# Designing a nanobody against an Xre domain antitoxin

The target is the antitoxin component of a toxin-antitoxin system, an Xre domain protein from Eubacteriales.

Target sequence (possibly one domain of the protein): MFAQTVKDIIEDNKNNGRVINQKDLAEILGMTKQSFSNKMQRDTFTVADVVKIADYLGMQLILKGENDYIIK

Starting nanobody, numbered sequentially along the chain: QVQLQESGGGLVQPGGSLRLSCAASGDTFGIKRMGWYRQSPGKQRELVATIINEVLELHVYSVKGRFTISRENAKNAWYLQMNSLKPEDTGVYYCHAHRRGRPSSWGQGTQVTVSS

Backbone model:
């Protein structure tokens, strides 16, 4: 779920001429590039990981329903 | 493949509202993520907002509180409600769909112009 979304965002930005460096994403998550790659492959990102990635990308994560809630 | 068609763009004054529609047809089974991108004049296309599995949304800070993604399940359609529009929102808006294990799909775009 989250790993595929992260892959898609990176690919979409690359196709639009903006490179998102996986090393930089790993650094903001406090892990090695290899550990980040493992999370991408195994889809083991936590919600906390996704919030940090979203913040780095200038985005907010929202839980949608009848009411919407910001996930911080 | 999935075919996507945007509609609902147009000319609107600052502060106005528009609702963009993205109708999906063809092999629509298993769409897991829908997103809206925009391309402003002279700039690269940028992600504006995306919705994942109908329950999670990511959006850029510049549209916080102004833009909302929604879906109409019966029509296989997604919407971008745009309120409090600003001239900086001017651009061509594209919808984008991702299906598990398949190449992603883009629509042809719909023009949004915010000008007094």
């Amino acid at each position: 779920m989250f790993a595929q979304t992260v892959k898609d965002i990176i690919e979409d930005n690359k196709n639009n001429g903006r490179v998102i460096n996986q090393k930089d994403l790993a650094e903001i998550l406090g892990m090695t590039k290899q550990s980040f790659s493992n999370k991408m492959q195994r889809d083991t990102f936590t919600v906390a990981d996704v919030v940090k990635i979203a913040d780095y990308l200038g985005m907010q994560l929202i839980l949608k329903g009848e009411n919407d809630y910001i996930i911080k | 493949q999935v075919q996507l068609q945007e509609s609902g763009g147009g000319l609107v004054q600052p502060g106005g509202s528009l609702r963009l529609s993205c109708a999906a047809s063809g092999d629509t089974f298993g769409i897991k993520r829908m997103g809206w991108y925009r391309q402003s004049p002279g700039k690269q296309r940028e992600l504006v907002a995306t919705i994942i599995n109908e329950v999670l949304e990511l959006h850029v800070y510049s549209v916080k509180g102004r833009f909302t993604i929604s879906r109409e399940n019966a029509k296989n359609a997604w919407y971008l409600q745009m309120n409090s529009l600003k001239p900086e929102d001017t651009g061509v808006y594209y919808c984008h769909a991702h299906r598990r294990g398949r190449p992603s799909s883009w629509g042809q775009g719909t023009q949004v112009t915010v000008s007094s």

All structures and binding outcomes here are computed predictions, and none was measured in an assay.

## The target's N-terminal helix and neighboring strand

The first step changed the binder's R to H at position 33 and L to A at position 58. R33, in CDR1, had lain against target T5 and formed salt bridges with D8 and D12, while L58, in CDR2, had rested on target M59 and L61. Predicted affinity was far lower than for the starting design, and the variant could not be placed reliably. Losing either the positive charge or the hydrophobic bulk could have been responsible.

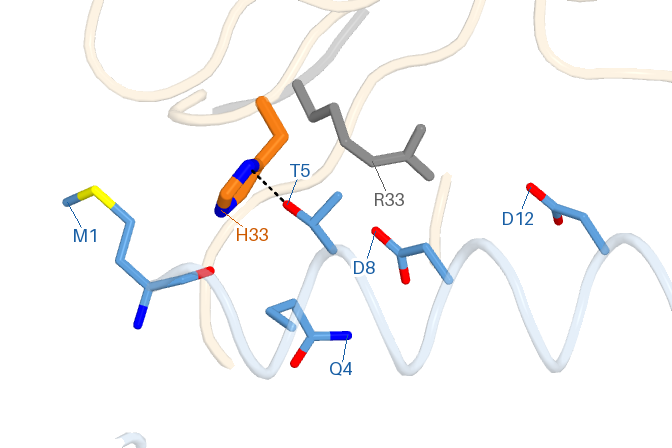
R to H at position 33 near target T5, D8 and D12, with the old side chain gray, the new one orange and target residues blue. Each close-up shows one of several predicted models, with close polar atoms joined by dashes; the text follows the consensus of the predictions, so the two can differ.

Next came R to N at position 33 with L to K at position 56, where the CDR2 leucine had touched target M1, F2 and L63. The pair was predicted to weaken binding greatly, and the binding mode became uncertain. Asparagine cannot form salt bridges and lysine brings charge to a greasy patch, so either may have hurt.

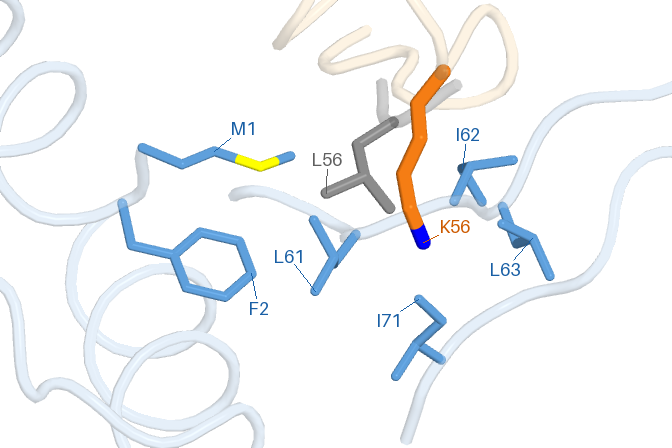
L to K at position 56, overlaid on the earlier design's pose, near target M1, F2 and L63.

Changing only R to A at position 33 removed the side chain that met target T5, D8 and D12. This was computed to be unfavorable, with no dependable placement on the target. The arginine itself therefore seemed to matter, probably by pairing with the helix's acidic face.

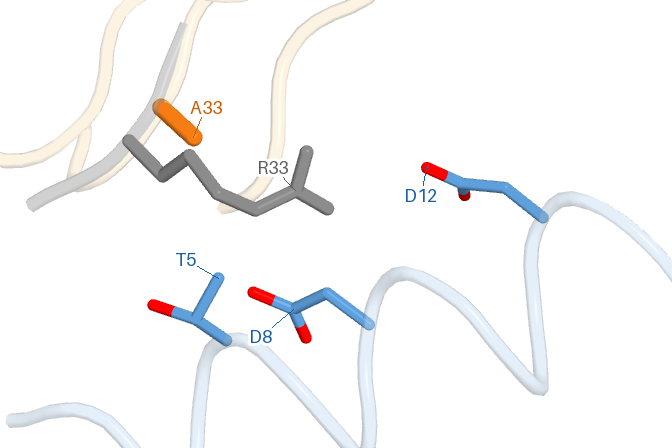
R to A at position 33, with target T5, D8 and D12.

In CDR3, H to R at position 98 replaced a histidine lying against target Q4 and D8. Predicted affinity was much higher, and this became the best design so far. R98 kept those neighbors and added a salt bridge to D8, although binder L56 lost touch with target F2 and L63. Arginine is longer than histidine and reliably charged, which likely suited the aspartate better.

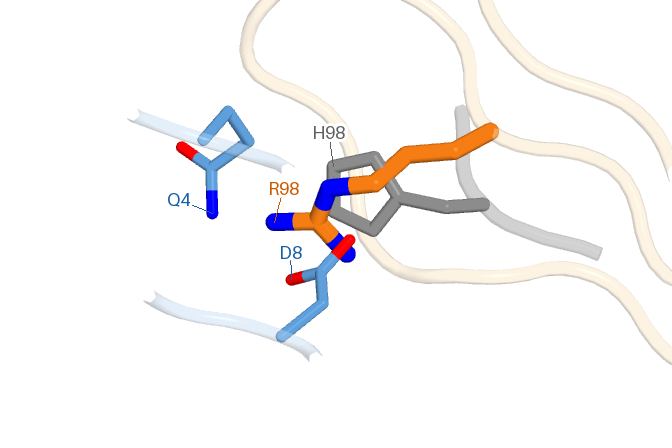
H to R at position 98, with target Q4 and D8.

With R98 carried forward, the next change was E to V at position 57 in CDR2. The glutamate had made a backbone hydrogen bond to target I62, leaned on I62 and K64, and formed a salt bridge with that lysine, while sitting near the like-charged D68. Predicted affinity was essentially unchanged, and E57 stayed. Valine kept the backbone bond and contact with target K64. Losing an attraction and a repulsion together may have evened out.

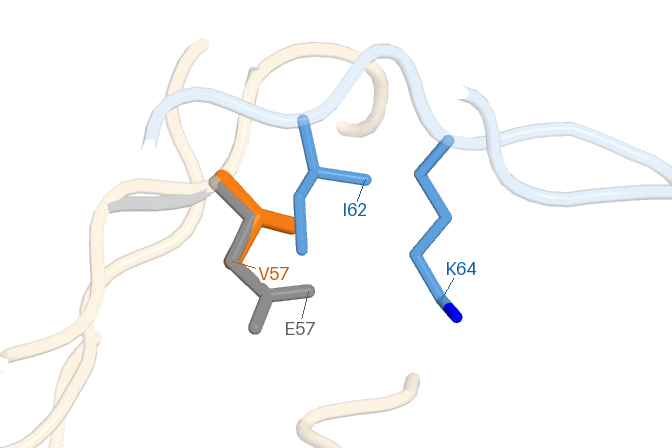
E to V at position 57, with target I62 and K64.

R to A at position 33 was then tried alongside R98, in a design where R33 met target T5 and paired with D8. The change was computed to be strongly unfavorable. Alanine only grazed target M1, and framework contacts with target D12 and N16 disappeared. Apparently R98 could not stand in for R33.

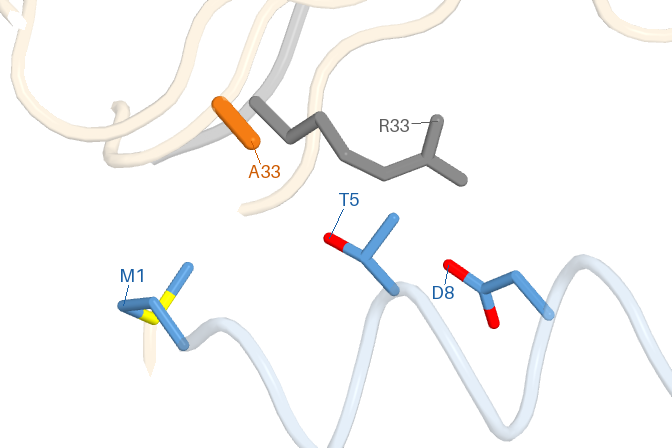
R to A at position 33, with target M1, T5 and D8.

## The edges of CDR3 and CDR2

R to D at position 99 reversed the charge of a CDR3 residue that had no lasting contact with the target. Predicted affinity fell sharply relative to the best design so far. The aspartate did not engage the target either. Binder L56 regained target F2 and L63, while contacts with target N16 and M1 were lost, but these shifts offered no clear explanation.

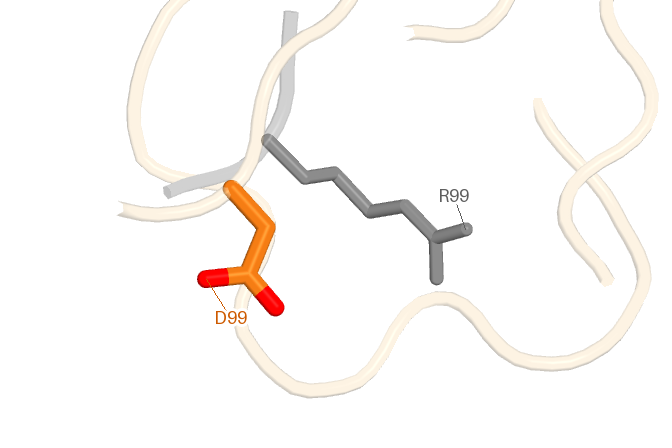
R to D at position 99, with no target residue close enough to show.

Further along CDR3, R to L at position 102 replaced another arginine that stayed clear of the target. This was predicted to weaken binding considerably. Leucine also made no stable contact, and amid other rearrangements binder L47 came away from target I9. An indirect effect on loop shape or charge was possible, though the contacts did not establish one.

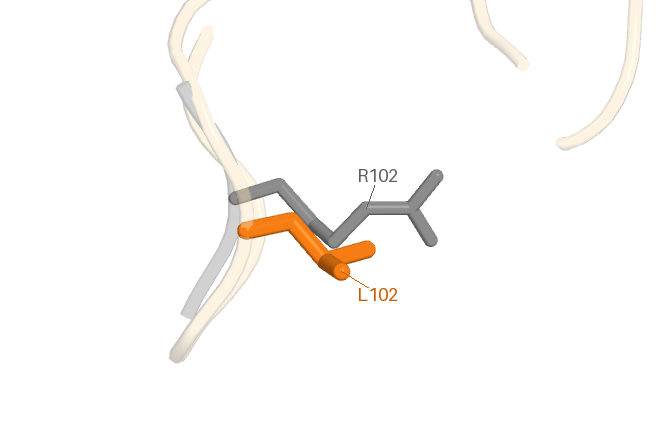
R to L at position 102, with no target residue in range.

In CDR2, E to G at position 54 removed a side chain that had only brushed target K64. Predicted affinity was higher, making this the best design so far. Glycine brushed the same lysine and binder N53 lost contact with target M1, so no new interaction accounted for the gain. Glycine may have eased the turn leading into the binder's strand, or shedding a negative charge may have helped.

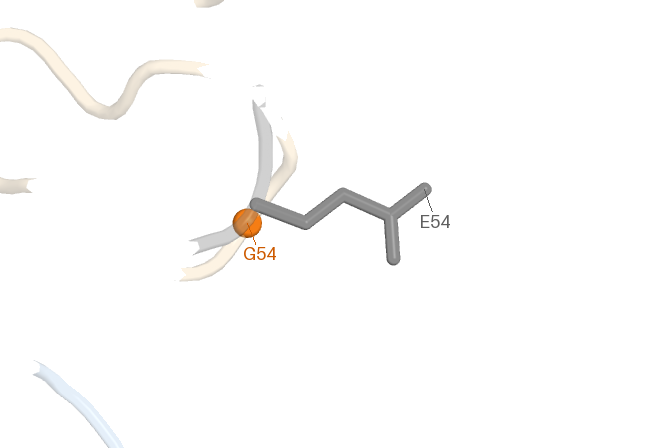
E to G at position 54, with no target residue near enough to draw.

## Around target M1, T5 and D8

In the design carrying G54 and R98, the next step was R to A at position 33. Here the arginine had hydrogen-bonded to target T5, rested against it and formed a salt bridge with D8. Predicted affinity was far lower. Alanine held no persistent contact, presumably being too short and lacking the chemistry for either polar interaction.

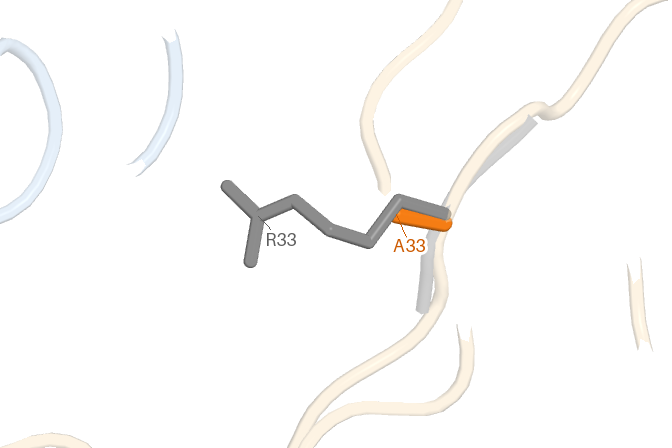
R to A at position 33, with the old binder overlaid on the new pose and no target residue in range.

Next door, K to R at position 32 altered a CDR1 lysine that had lain against target M1. Though it preserved the charge, the change was computed to be highly unfavorable. R32 reached target Q4 and formed a salt bridge with D8, while binder R98 lost its own bridge to D8. The new arginine seemed to compete for an aspartate that was already well served.

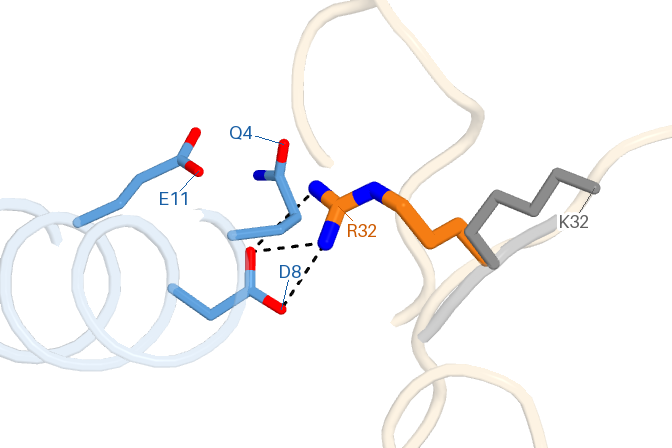
K to R at position 32, with the old binder overlaid on the new pose, near target Q4, D8 and E11.

The following step combined R to D at position 99 with S to A at position 104, both in CDR3. R99 had made no lasting contact, and S104 had just skimmed target D8. Together they were predicted to strengthen binding, and both were carried forward in the best design so far. D99 lightly touched target M1, A104 stayed off the target, and binder R98 and E46 gained contacts with target M1 and N16, respectively.

The loop may have settled differently, but neither change could take the credit. D99 alone had been very unfavorable in the predictions before G54 was present, and A104 was never tried alone.

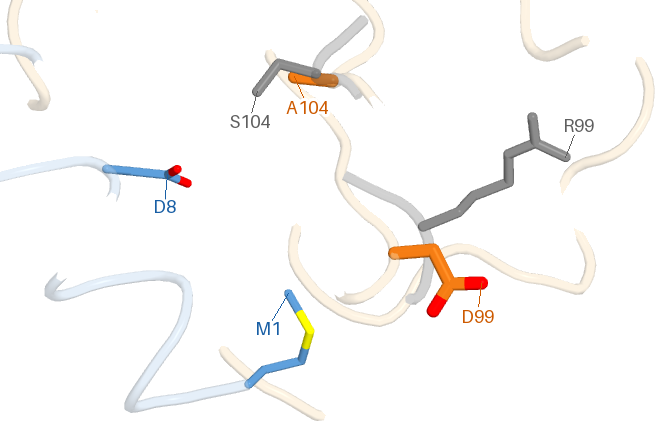
R to D at position 99 and S to A at position 104, with target M1 and D8.

I to V at position 52 shortened a CDR2 side chain nestled against target M1, F2 and T5. Predicted affinity dropped steeply, and no trustworthy arrangement of the complex emerged. Valine is only one carbon smaller, which suggests that this patch needed the full reach of isoleucine.

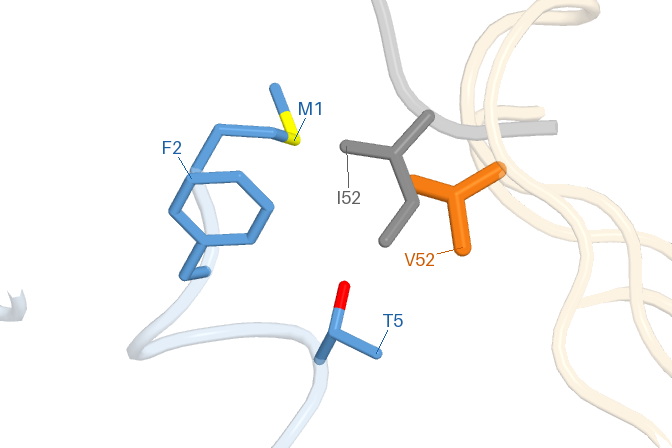
I to V at position 52, with target M1, F2 and T5.

M to I at position 34 changed a CDR1 residue with no regular target contact. It was computed to be unfavorable. Isoleucine also stayed off the target. Binder Y37 gained a hydrogen bond to target D12, but binder I52 and E57 lost side-chain contacts with target T5 and I62, respectively. Position 34 usually points into a nanobody's core, so a branched residue there may have nudged the binding loops.

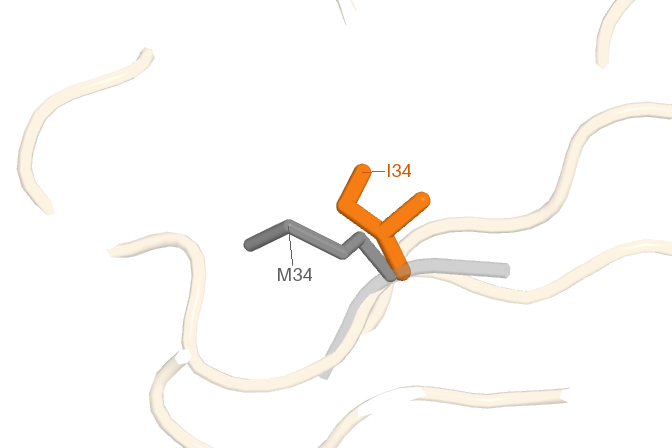
M to I at position 34, with no target residue close enough to show.

## The hydrophobic patch and the helix beside it

The next step paired L to R at position 56 with R to P at position 100. L56 had by then been resting on target L61, and R100, in CDR3, on target M1. The pair was predicted to weaken binding severely, leaving the binder's position unresolved. As with the earlier lysine, a charge at position 56 may have suited the nonpolar surface poorly, but proline could equally have distorted CDR3.

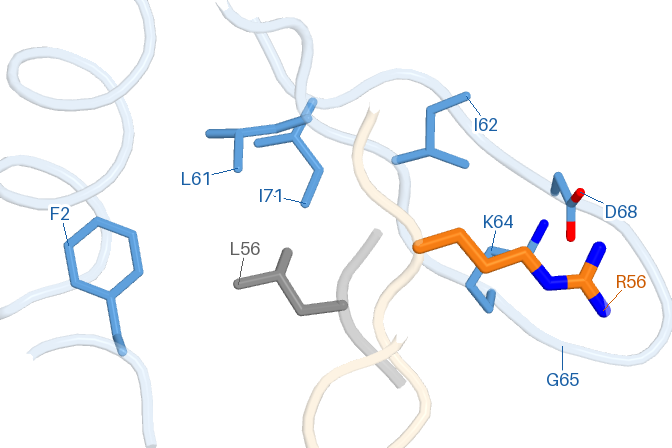
L to R at position 56, overlaid on the earlier design's pose, near target F2, L61 and I62.

R to N at position 33, this time alone, replaced the arginine bonded to target T5 and D8. Predicted affinity was much lower. Asparagine made no sustained contact, and binder K32 and R98 both let go of target M1. Polarity alone was apparently no substitute for arginine's length and charge.

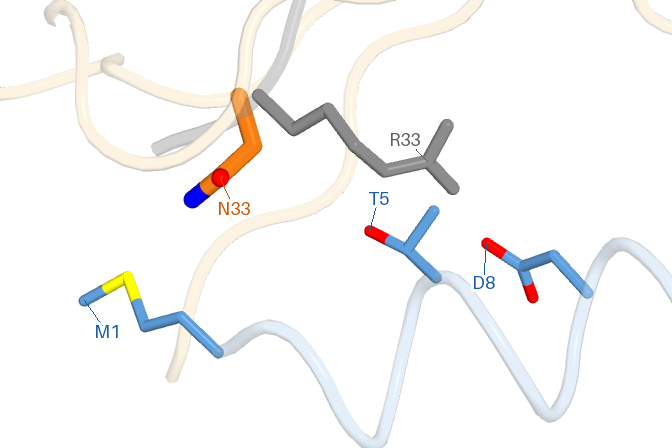
R to N at position 33, with target M1, T5 and D8.

L to I at position 58 reshaped a side chain seated among target F2, M59 and L61. This was computed to be very unfavorable, and the complex could not be modelled with confidence. The two residues are equal in size and similarly hydrophobic, so shape was the likely issue: isoleucine branches closer to the backbone.

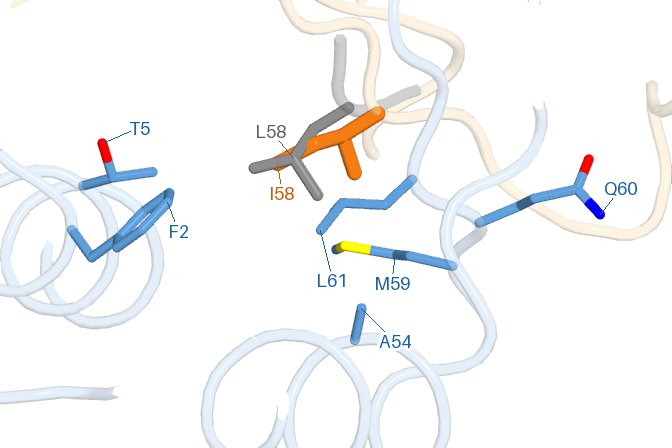
L to I at position 58, with target F2, M59 and L61.

L to S at position 58 was then combined with H to V at position 59. L58 had contacted target F2, M59 and L61, while H59 had hydrogen-bonded to target Q60, including backbone to backbone, and lain against Q60 and I62. Predicted affinity was far lower, with no reliable binding mode. Serine probably left the hydrophobic site unfilled, and valine has no side-chain hydrogen bonding, but their effects could not be separated.

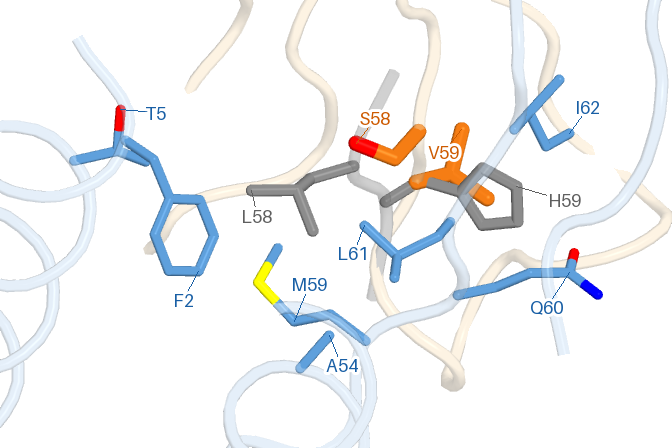
L to S at position 58 and H to V at position 59, overlaid on the earlier design's pose, near target F2, M59, Q60 and L61.

In CDR1, T to V at position 28 was made together with R to A at position 33. T28 had been away from the interface, whereas R33 had held target T5 and D8. The combination was predicted to weaken binding greatly. Neither new residue engaged the target, and binder E46 lost its packing against target N16. Given the earlier results at position 33, losing the arginine was probably enough, and the effect of V28 remained unknown.

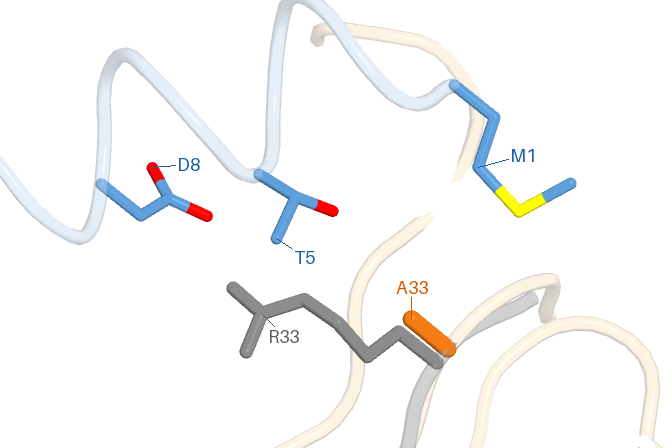
R to A at position 33, with target M1, T5 and D8.

## What this target wants from a binder

The best design overall carried E to G at position 54, H to R at position 98, R to D at position 99 and S to A at position 104. Its predicted affinity was much higher than the starting design's, and its interface was modelled with confidence.

Final sequence: QVQLQESGGGLVQPGGSLRLSCAASGDTFGIKRMGWYRQSPGKQRELVATIINGVLELHVYSVKGRFTISRENAKNAWYLQMNSLKPEDTGVYYCHARDRGRPASWGQGTQVTVSS

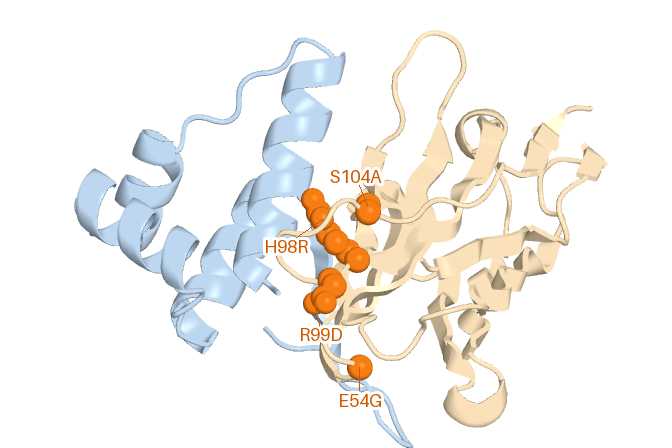
The final complex, with the target pale blue, the binder pale orange and side chains that differ from the start as orange spheres.

The predictions favor long, positively charged side chains facing the target's N-terminal helix, with binder R33 at target T5 and D8 and binder R98 at Q4 and D8. They disfavor shorter replacements for R33, as well as an extra arginine at position 32, which appeared to compete for D8.

On the nonpolar surface formed by target M1, F2, M59 and L61, they favor precisely shaped hydrophobic residues: isoleucine at binder position 52 and leucine at 58, where even close relatives fared badly. Leucine also looks safest at 56, although its charged replacements were only tried alongside other changes.

Binder V55, E57, H59 and Y61 formed modelled backbone hydrogen bonds along the target from K64 to G58. That pairing looks worth preserving, though the side chain at 57 could be valine as well as glutamate.

At the margins, the predictions favor glycine at binder position 54, support D99 only in the company of A104 and G54, and favor keeping M34 and R102, even though neither held a direct contact with the target.